Side-chain changes in a minibinder against a nicotinate-nucleotide adenylyltransferase

The target is a probable nicotinate-nucleotide adenylyltransferase from Bacteroidota.

Target sequence: MRVALYFGSFNPVHLGHLKLAEYLTDNDLVDEVWFVISPCNPLKEQSELLDEYIRLDMLFFAIRSNPGFKACDIEFTMPIPSYSIDTLNVLSKQFPDYQFELIIGSDNALVFDQWKDYTEILTNYPVLVYPRKNYDFAQVAARYPQMNLLNTPIYDISSTQIRDSIAQKKDISQWLHPSVLQFIKENNLYQ

Starting binder: MTDKERLLEVVKGRRSFESLTEEQKEAFLDNYPELWKYLSPEEKKENAGTGAKILKAEQEKRR

Here is the predicted structure of the unmutated complex.
């Protein structure tokens, strides 16, 4: 089974995350997408980062209708800070018959040499790259020829934009799964 | 006791999800975001992650 690991805080999960995951499964690039949600770091101020279980609830609402999508909370039981290589290795040990792949944006790809043990990641795991606005694929290809550049649309949606728009009392309905939108509004989250 | 009241007891941690009928389980999963609005601030703090625990268990059954 081929599994793309999609790491993020998902604060909140949004349609950009979901559309990318749909692209991967709909185009048979992987069999499943696992949304690997980050824990809170108790050593940092996290006024904009909601409690990890609240973020996990929202992820559940967004993905429960898609059998190819899974929420993965493995990092909640691991040392903090979380490093993608450690999670990849733990999951590969736990599921030795699965083929885990890393999915990242072109922004992260351009600074991939700052990731813990990035050469081990490149040696042992396929890396799939989706385009981000202003982060040139040509530079990614030149620096990291072993990365697999995806031909996805640019999904110009960010959790920061959503949180800022909530604080400014702007409409956010176009960026969120209906159940996530309802949960945020009903509970006054990010205000 | 109504079905809504029974579902609220589950989200408050006062009733197990497994005690629900299959129809009630579907209603719980479909309506969880709405059910949260009936929790007090203290109940919300105490019961953050109830949906996530259920989701994790349901995902593990599908492996």
């Amino acid at each position: 089974m081929r599994v793309a690991l999609y790491f993020g805080s998902f604060n909140p999960v949004h349609l950009g995350h979901l559309k990318l995951a749909e692209y991967l499964t709909d185009n048979d690039l992987v069999d499943e997408v696992w949304f690997v949600i980050s824990p809170c770091n108790p050593l940092k101020e996290q006024s904009e980062l909601l409690d990890e279980y609240i973020r996990l609830d929202m992820l559940f609402f967004a993905i429960r209708s898609n059998p190819g999508f899974k929420a993965c909370d493995i990092e909640f039981t691991m040392p903090i800070p979380s490093y993608s290589i450690d999670t990849l290795n733990v999951l590969s040990k736990q599921f030795p018959d699965y083929q885990f792949e890393l999915i990242i944006g072109s922004d992260n790809a351009l600074v991939f040499d700052q990731w813990k043990d990035y050469t081990e990641i490149l040696t042992n795991y396929p890396v799939l790259v989706y385009p981000r606005k202003n982060y040139d694929f040509a530079q990614v290809a030149a620096r990291y020829p072993q990365m697999n550049l995806l031909n996805t649309p640019i999904y110009d949606i960010s959790s920061t934009q959503i949180r800022d728009s909530i604080a400014q009392k702007k409409d956010i309905s176009q960026w969120l799964h209906p159940s996530v939108l309802q949960f945020i509004k009903e509970n006054n989250l990010y205000q | 006791m109504t079905d809504k009241e029974r579902l609220l007891e589950v989200v408050k941690g006062r009733r197990s999800f497994e005690s629900l009928t299959e129809e009630q389980k579907e209603a719980f999963l479909d309506n969880y975001p709405e059910l949260w609005k009936y929790l007090s601030p203290e109940e919300k703090k105490e019961n953050a992650g109830t949906g996530a625990k259920i989701l994790k268990a349901e995902q593990e059954k599908r492996r």

Every structure and binding outcome here is a computed prediction, and none comes from an experiment.

What happens when the binder's Lys37, in helix 2, is changed to Arg?

Result: The change is computed to be strongly favorable. Lysine only rests against the target's Glu186, whereas arginine forms a salt bridge with it, probably helped by the reach of its broad guanidinium group. Elsewhere, binder Leu55 gains contact with target Phe61. This design becomes the current lead.

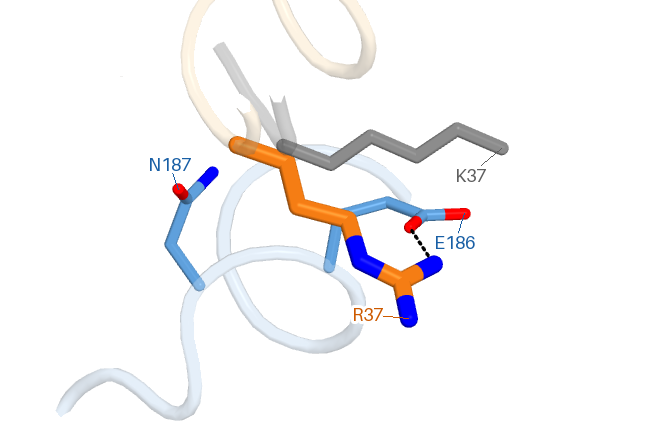
Lys37 to Arg beside target Glu186 and Asn187, with the old side chain gray, the new one orange and target residues blue. Dashes in these pictures mark polar contacts in a single prediction; the text counts only contacts that most of the models share.

How does the lead respond to Thr50 to Glu and Lys56 to Tyr, both in binder helix 4?

Result: The pair is computed to be strongly unfavorable. Thr50 grazes target Asp57, while Lys56 lies against target Phe60 and pairs with Asp73. The variant has no reliable placement. Glutamate may be repelled by Asp57, and tyrosine cannot make the salt bridge, so either could be responsible.

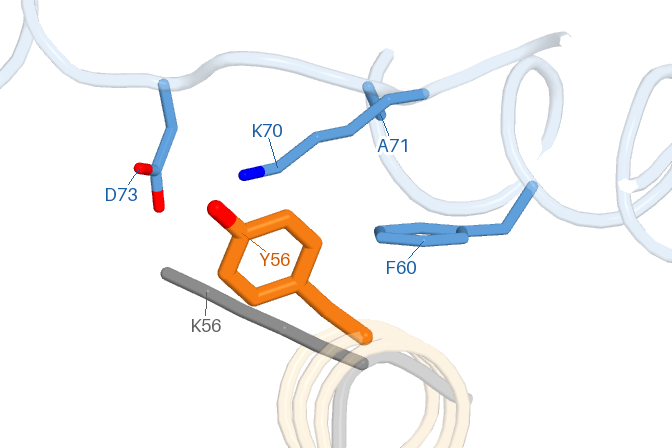
Lys56 to Tyr, with target Phe60, Lys70, Ala71 and Asp73.

What about Pro33 to Val in binder helix 2, with Gly49 to Tyr in the loop before helix 4?

Result: This combination is computed to be very unfavorable. Pro33 nestles against target Gln182 and Phe183 and makes a backbone hydrogen bond with Asn187; Gly49 makes one with target Asp57. The variant's position is uncertain. Proline and glycine both shape the backbone, so either replacement might disturb the fit.

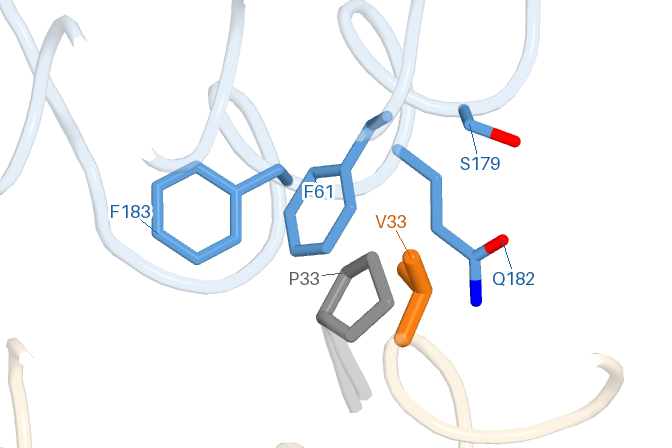
Pro33 to Val, with target Phe61, Ser179, Gln182 and Phe183.

Suppose the binder's Leu55, in helix 4, goes to Asn. What follows?

Result: Asparagine is computed to be highly unfavorable. Leucine fits against target Phe60, Phe61 and Arg64, and without it no dependable complex emerges. A shorter, polar side chain presumably covers those aromatic rings poorly and gives up water without finding good partners.

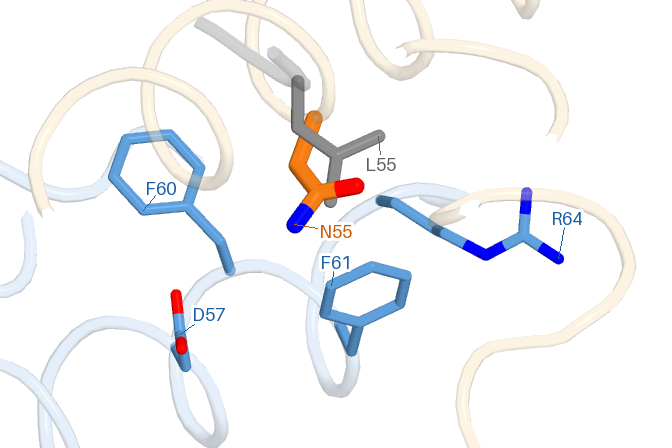
Leu55 to Asn, overlaid on the lead's pose, with target Asp57, Phe60, Phe61 and Arg64.

One turn earlier in that binder helix, what does Ala52 to Leu do?

Result: It is computed to be unfavorable by a wide margin. Alanine sits against target Leu56 and Phe60 while its backbone hydrogen-bonds to Asp57. With leucine, the binder cannot be placed with confidence. The neighbors are hydrophobic, but there seems to be too little room for a larger group.

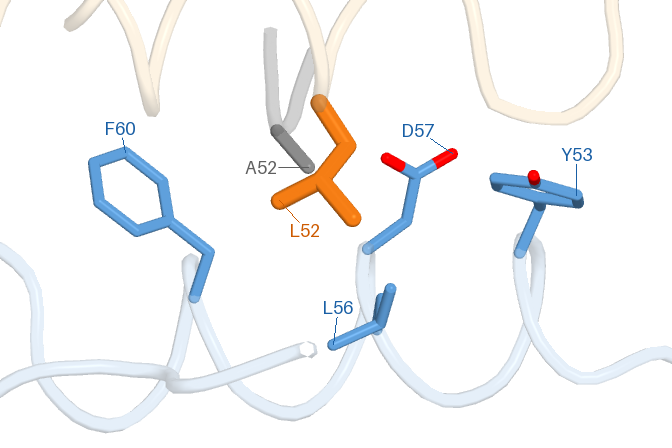
Ala52 to Leu, with target Tyr53, Leu56, Asp57 and Phe60.

How do Leu29 to Lys, in binder helix 2, and Leu55 to Gln fare together?

Result: They are computed to be strongly unfavorable. Both leucines touch target Phe61, and Leu55 also meets Phe60 and Arg64. No trustworthy arrangement remains. Polar groups likely suit this oily patch poorly, as Asn55 suggests, though the two effects cannot be separated.

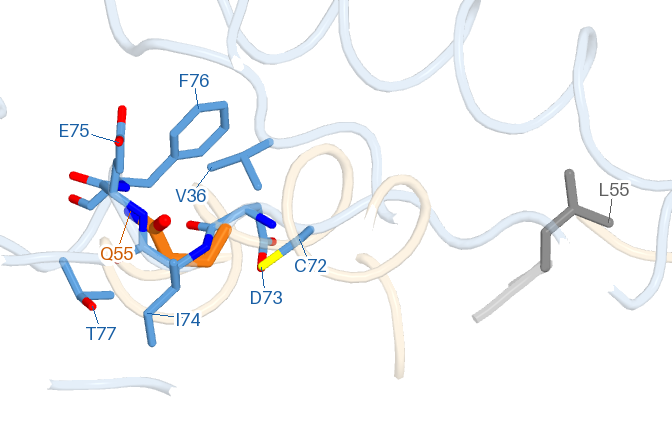
Leu55 to Gln, overlaid on the lead's pose, with target Val36 and the stretch from Cys72 to Thr77.

What comes of Trp36 to Phe, in binder helix 2, together with Ala52 to Gly?

Result: The outcome is computed to be unfavorable. Tryptophan lies against target Phe183 and Asn187, whereas phenylalanine contacts target Ile54. Glycine keeps the backbone bond to Asp57 but loses alanine's contacts with target Leu56 and Phe60. Glycine also tends to loosen helices, but this step cannot assign the cost to one change.

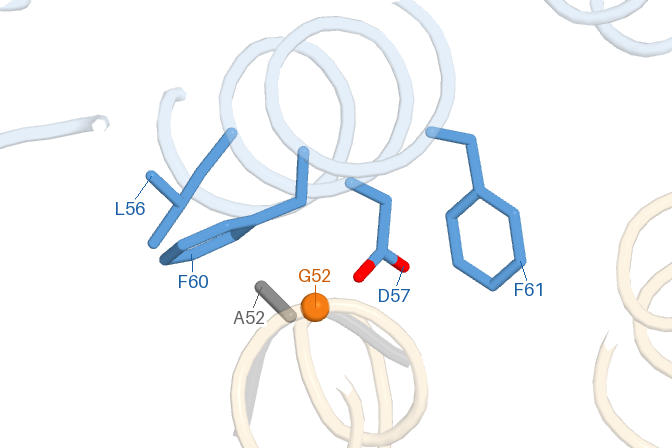
Ala52 to Gly, with target Leu56, Asp57, Phe60 and Phe61.

In the binder's loop, what is the effect of Ala48 to Leu with Gly49 to Ile?

Result: The effect is computed to be sharply unfavorable. Ala48 touches target Tyr53, and the Gly49 backbone bonds to target Asp57. The variant finds no convincing position. Added bulk may keep the loop from approaching closely, although neither change is seen alone here.

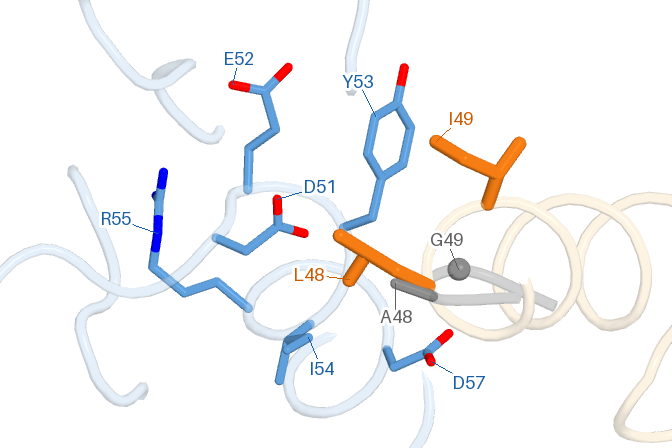
Ala48 to Leu and Gly49 to Ile, overlaid on the lead's pose, with target residues including Tyr53, Ile54 and Asp57.

Now take Lys44 to Asn in binder helix 3, Ala48 to Thr and Leu55 to Phe. Where does that leave the design?

Result: The set is computed to be very unfavorable. In the lead, Lys44 hydrogen-bonds to target Asn187, Ala48 meets Tyr53, and Leu55 covers Phe60, Phe61 and Arg64. The new complex is too uncertain to read. Asparagine may fall short, or threonine or phenylalanine may crowd the fit.

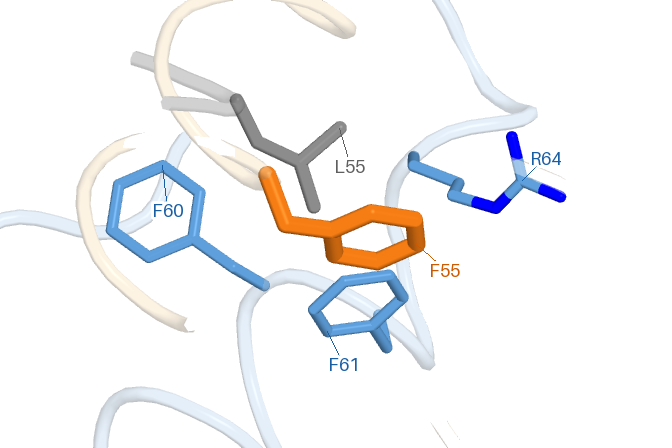
Leu55 to Phe, overlaid on the lead's pose, with target Phe60, Phe61 and Arg64.

What if the binder takes Tyr32 to Asn in helix 2, along with Ala52 to Val and Leu55 to Ile?

Result: Together these are computed to be highly unfavorable. Tyr32 hydrogen-bonds to target Asp57 and lays its ring against Phe61 and Phe183, while Ala52 and Leu55 flank target Phe60. No reliable binding geometry appears. Asparagine lacks the ring, and valine and isoleucine branch close to the backbone, which helices often dislike. Any of them could contribute.

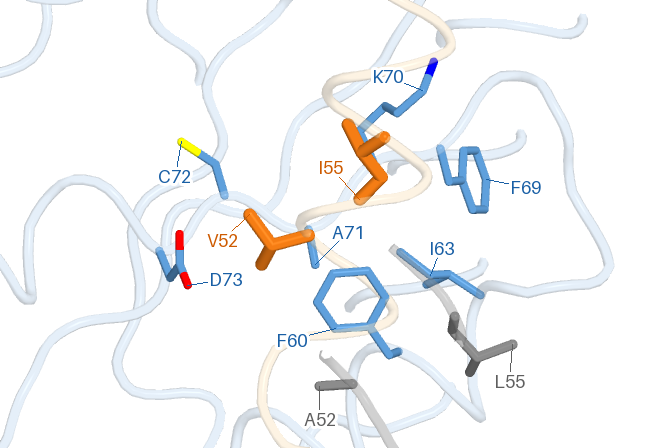
Ala52 to Val and Leu55 to Ile, overlaid on the lead's pose, with target residues including Phe60, Ile63 and Asp73.

How does Arg6 to Leu, in binder helix 1, combine with Trp36 to Phe?

Result: This pairing is computed to be strongly favorable, and it becomes the current lead. Position 6 makes no lasting target contact with either side chain. Position 36 trades tryptophan's contacts with target Phe183 and Asn187 for a light brush with Ile54 and Asn187. The contacts do not explain the gain. Phe36 is evidently tolerable here, which casts suspicion on Gly52 in the earlier pair, though Leu6 could instead be compensating.

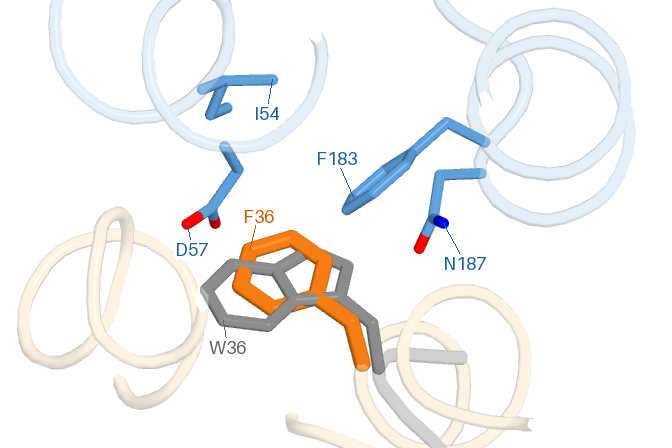
Trp36 to Phe, with target Ile54, Asp57, Phe183 and Asn187.

What does Gly49 to Phe do by itself in the binder's loop?

Result: Phenylalanine is computed to be severely unfavorable. Glycine's backbone bonds to target Asp57, and the variant has no settled placement. Since the tyrosine and isoleucine variants point the same way, the loop probably needs glycine's small size or its freedom to bend.

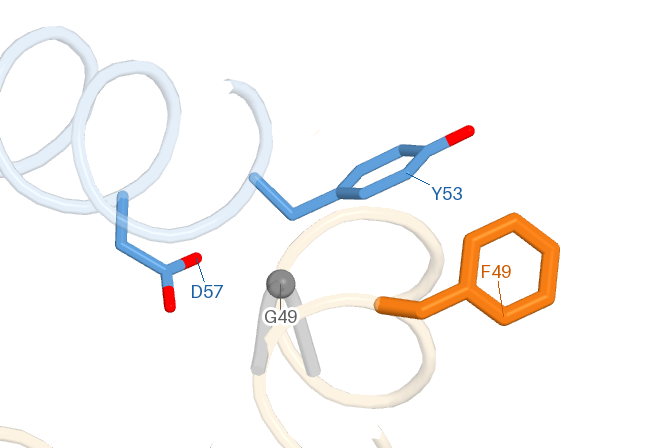
Gly49 to Phe, with target Tyr53 and Asp57.

Along binder helix 2, what follows from Leu29 to His, Glu34 to Pro and Arg37 to Glu?

Result: The trio is computed to be strongly unfavorable. Leu29 touches target Phe61, Glu34 skims Gln182 and Glu186, and Arg37 pairs with Glu186 while making a backbone bond with Asn187. The variant cannot be positioned reliably. Reversing the charge opposite Glu186 is a plausible cause, but histidine's polarity or a proline kink could also matter.

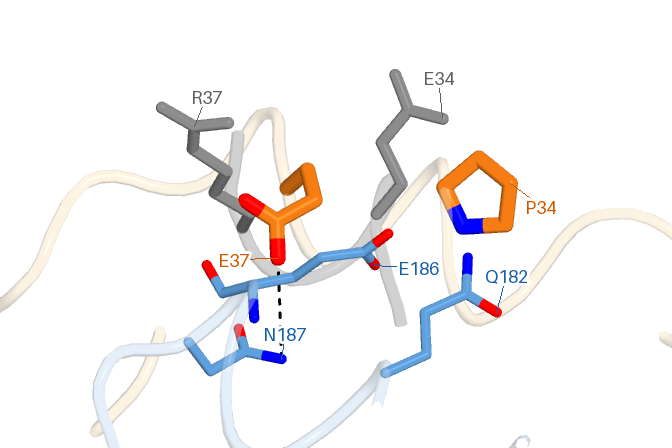
Arg37 to Glu and Glu34 to Pro, with target Gln182, Glu186 and Asn187.

And what of Arg62 to Glu, at the end of binder helix 4?

Result: This change is computed to be about neutral, and the lead stays as it is. Neither side chain holds a contact with the target, which probably explains why even a charge reversal matters so little.

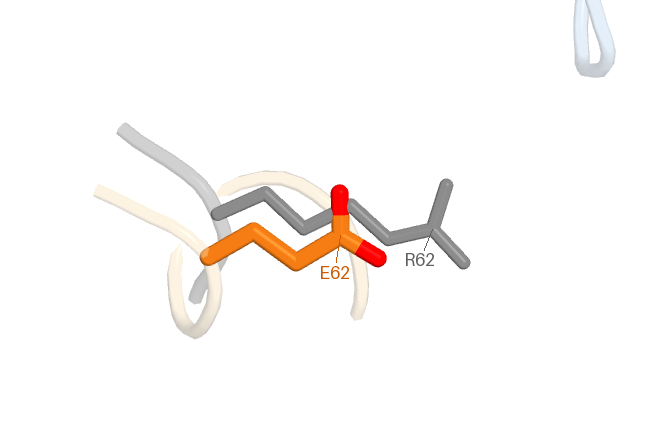
Arg62 to Glu, with no target residue close enough to draw.

How does the binder fare with Leu29 to Gln and Tyr32 to Glu?

Result: Both together are computed to be very unfavorable. The original side chains share target Phe61, and Tyr32 also reaches Phe183 and bonds to Asp57. The variant's placement is doubtful. Likely reasons are the loss of hydrophobic cover and a negative charge brought close to Asp57.

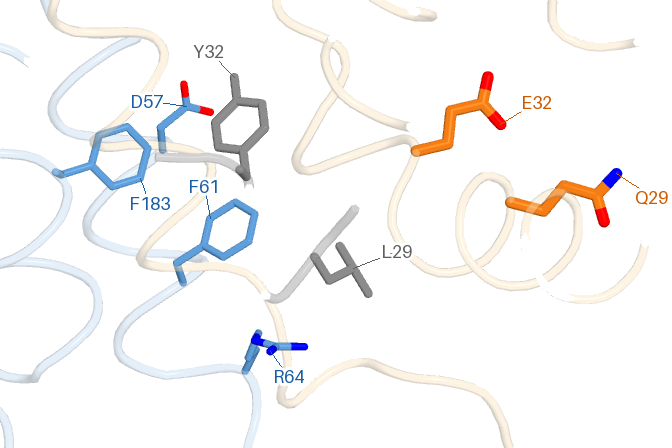
Tyr32 to Glu and Leu29 to Gln, overlaid on the lead's pose, with target Asp57, Phe61, Arg64 and Phe183.

What happens with Tyr32 to Val alone in the binder?

Result: Valine is computed to be highly unfavorable, and no credible complex emerges. It is hydrophobic, but lacks both the ring that meets target Phe61 and Phe183 and the hydroxyl that can bond to Asp57. With the asparagine and glutamate variants, this suggests that tyrosine's combination of reach, ring and hydrogen bonding matters.

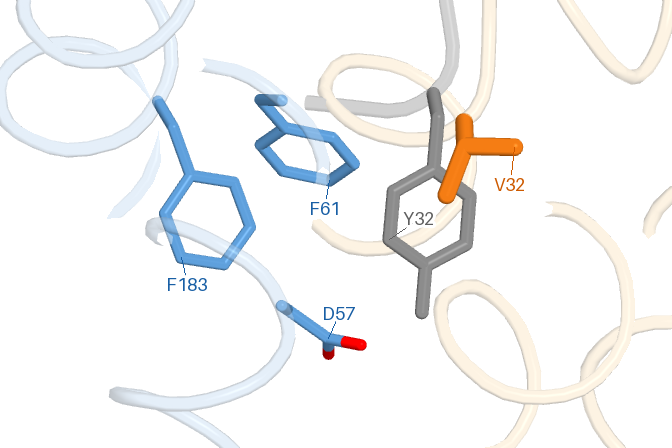
Tyr32 to Val, with target Asp57, Phe61 and Phe183.

What do Tyr38 to Ser, in binder helix 2, Lys56 to Arg and Arg62 to Glu do together?

Result: The combination is computed to be favorable, and all three changes enter the current lead. Lys56 in the preceding lead touches target Phe60 but no longer pairs with Asp73; arginine keeps the former contact and restores the salt bridge. Binder Pro33 also gains contact with target Glu186. Positions 38 and 62 stay clear of the target, and Glu62 alone is about neutral. Arg56 is thus a plausible source of the gain, but Ser38 cannot be excluded.

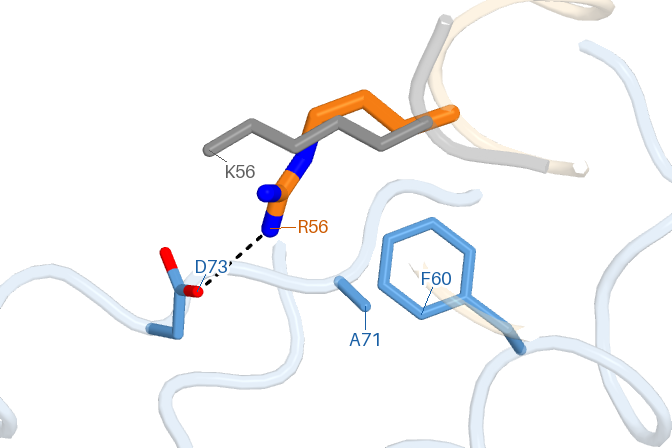
Lys56 to Arg, with target Phe60, Ala71 and Asp73.

What is the consequence of Glu26 to Gln in binder helix 2?

Result: It is computed to be strongly unfavorable. Glutamate has no persistent target contact, and glutamine only grazes target Arg64. Farther away, binder Gln59 loses its hydrogen bond to the backbone of target Phe69 and its contact with Lys70. Removing a negative charge near Arg64 might shift the binder, but the local contacts do not explain so large an effect.

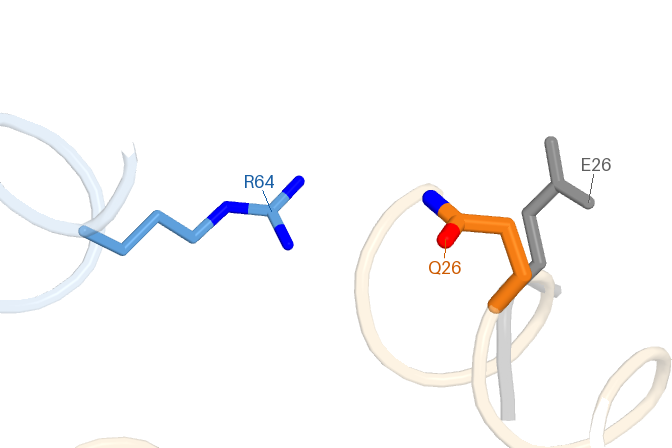
Glu26 to Gln, with target Arg64.

The best design overall carries Arg6 to Leu, Trp36 to Phe, Lys37 to Arg, Tyr38 to Ser, Lys56 to Arg and Arg62 to Glu. It is computed to be far more favorable than the start, with a confidently predicted interface.

Final binder: MTDKELLLEVVKGRRSFESLTEEQKEAFLDNYPELFRSLSPEEKKENAGTGAKILRAEQEKER

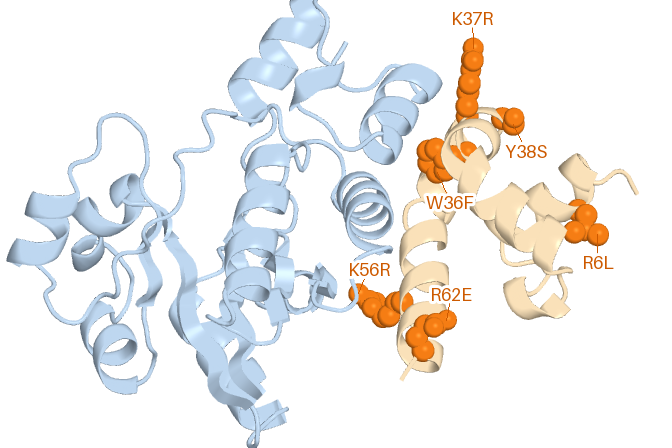
The whole final complex, with the target pale blue, the binder pale orange and side chains that differ from the start as orange spheres.

What, then, does this target want from a binder? The predictions favor hydrophobic cover for target Phe60, Phe61 and Phe183, supplied by the binder's Leu29, Tyr32, Pro33 and Leu55. The evidence is clearest for leucine at 55 and tyrosine at 32, where single changes are costly. They also favor small residues around target Asp57, which bonds to the backbones of binder Gly49, Gly51 and Ala52. Position 49 appears to need glycine, and position 52 alanine's modest methyl group.

Around this center, the predictions favor complementary charges: binder Arg37 opposite target Glu186, Arg56 opposite Asp73, and Asp30 opposite Arg64, though Asp30 is never varied. Binder Glu26 is worth keeping despite its lack of steady contact, while position 62 accepts either charge.

The changes to avoid, by these predictions, are bulk at binder positions 49 and 52, polar replacements for Leu55, loss of the Tyr32 ring and hydroxyl, and removal of the charge at 26. Polar groups at 29 and acids facing target Asp57 or Glu186 also look risky, though that evidence comes only from combined changes.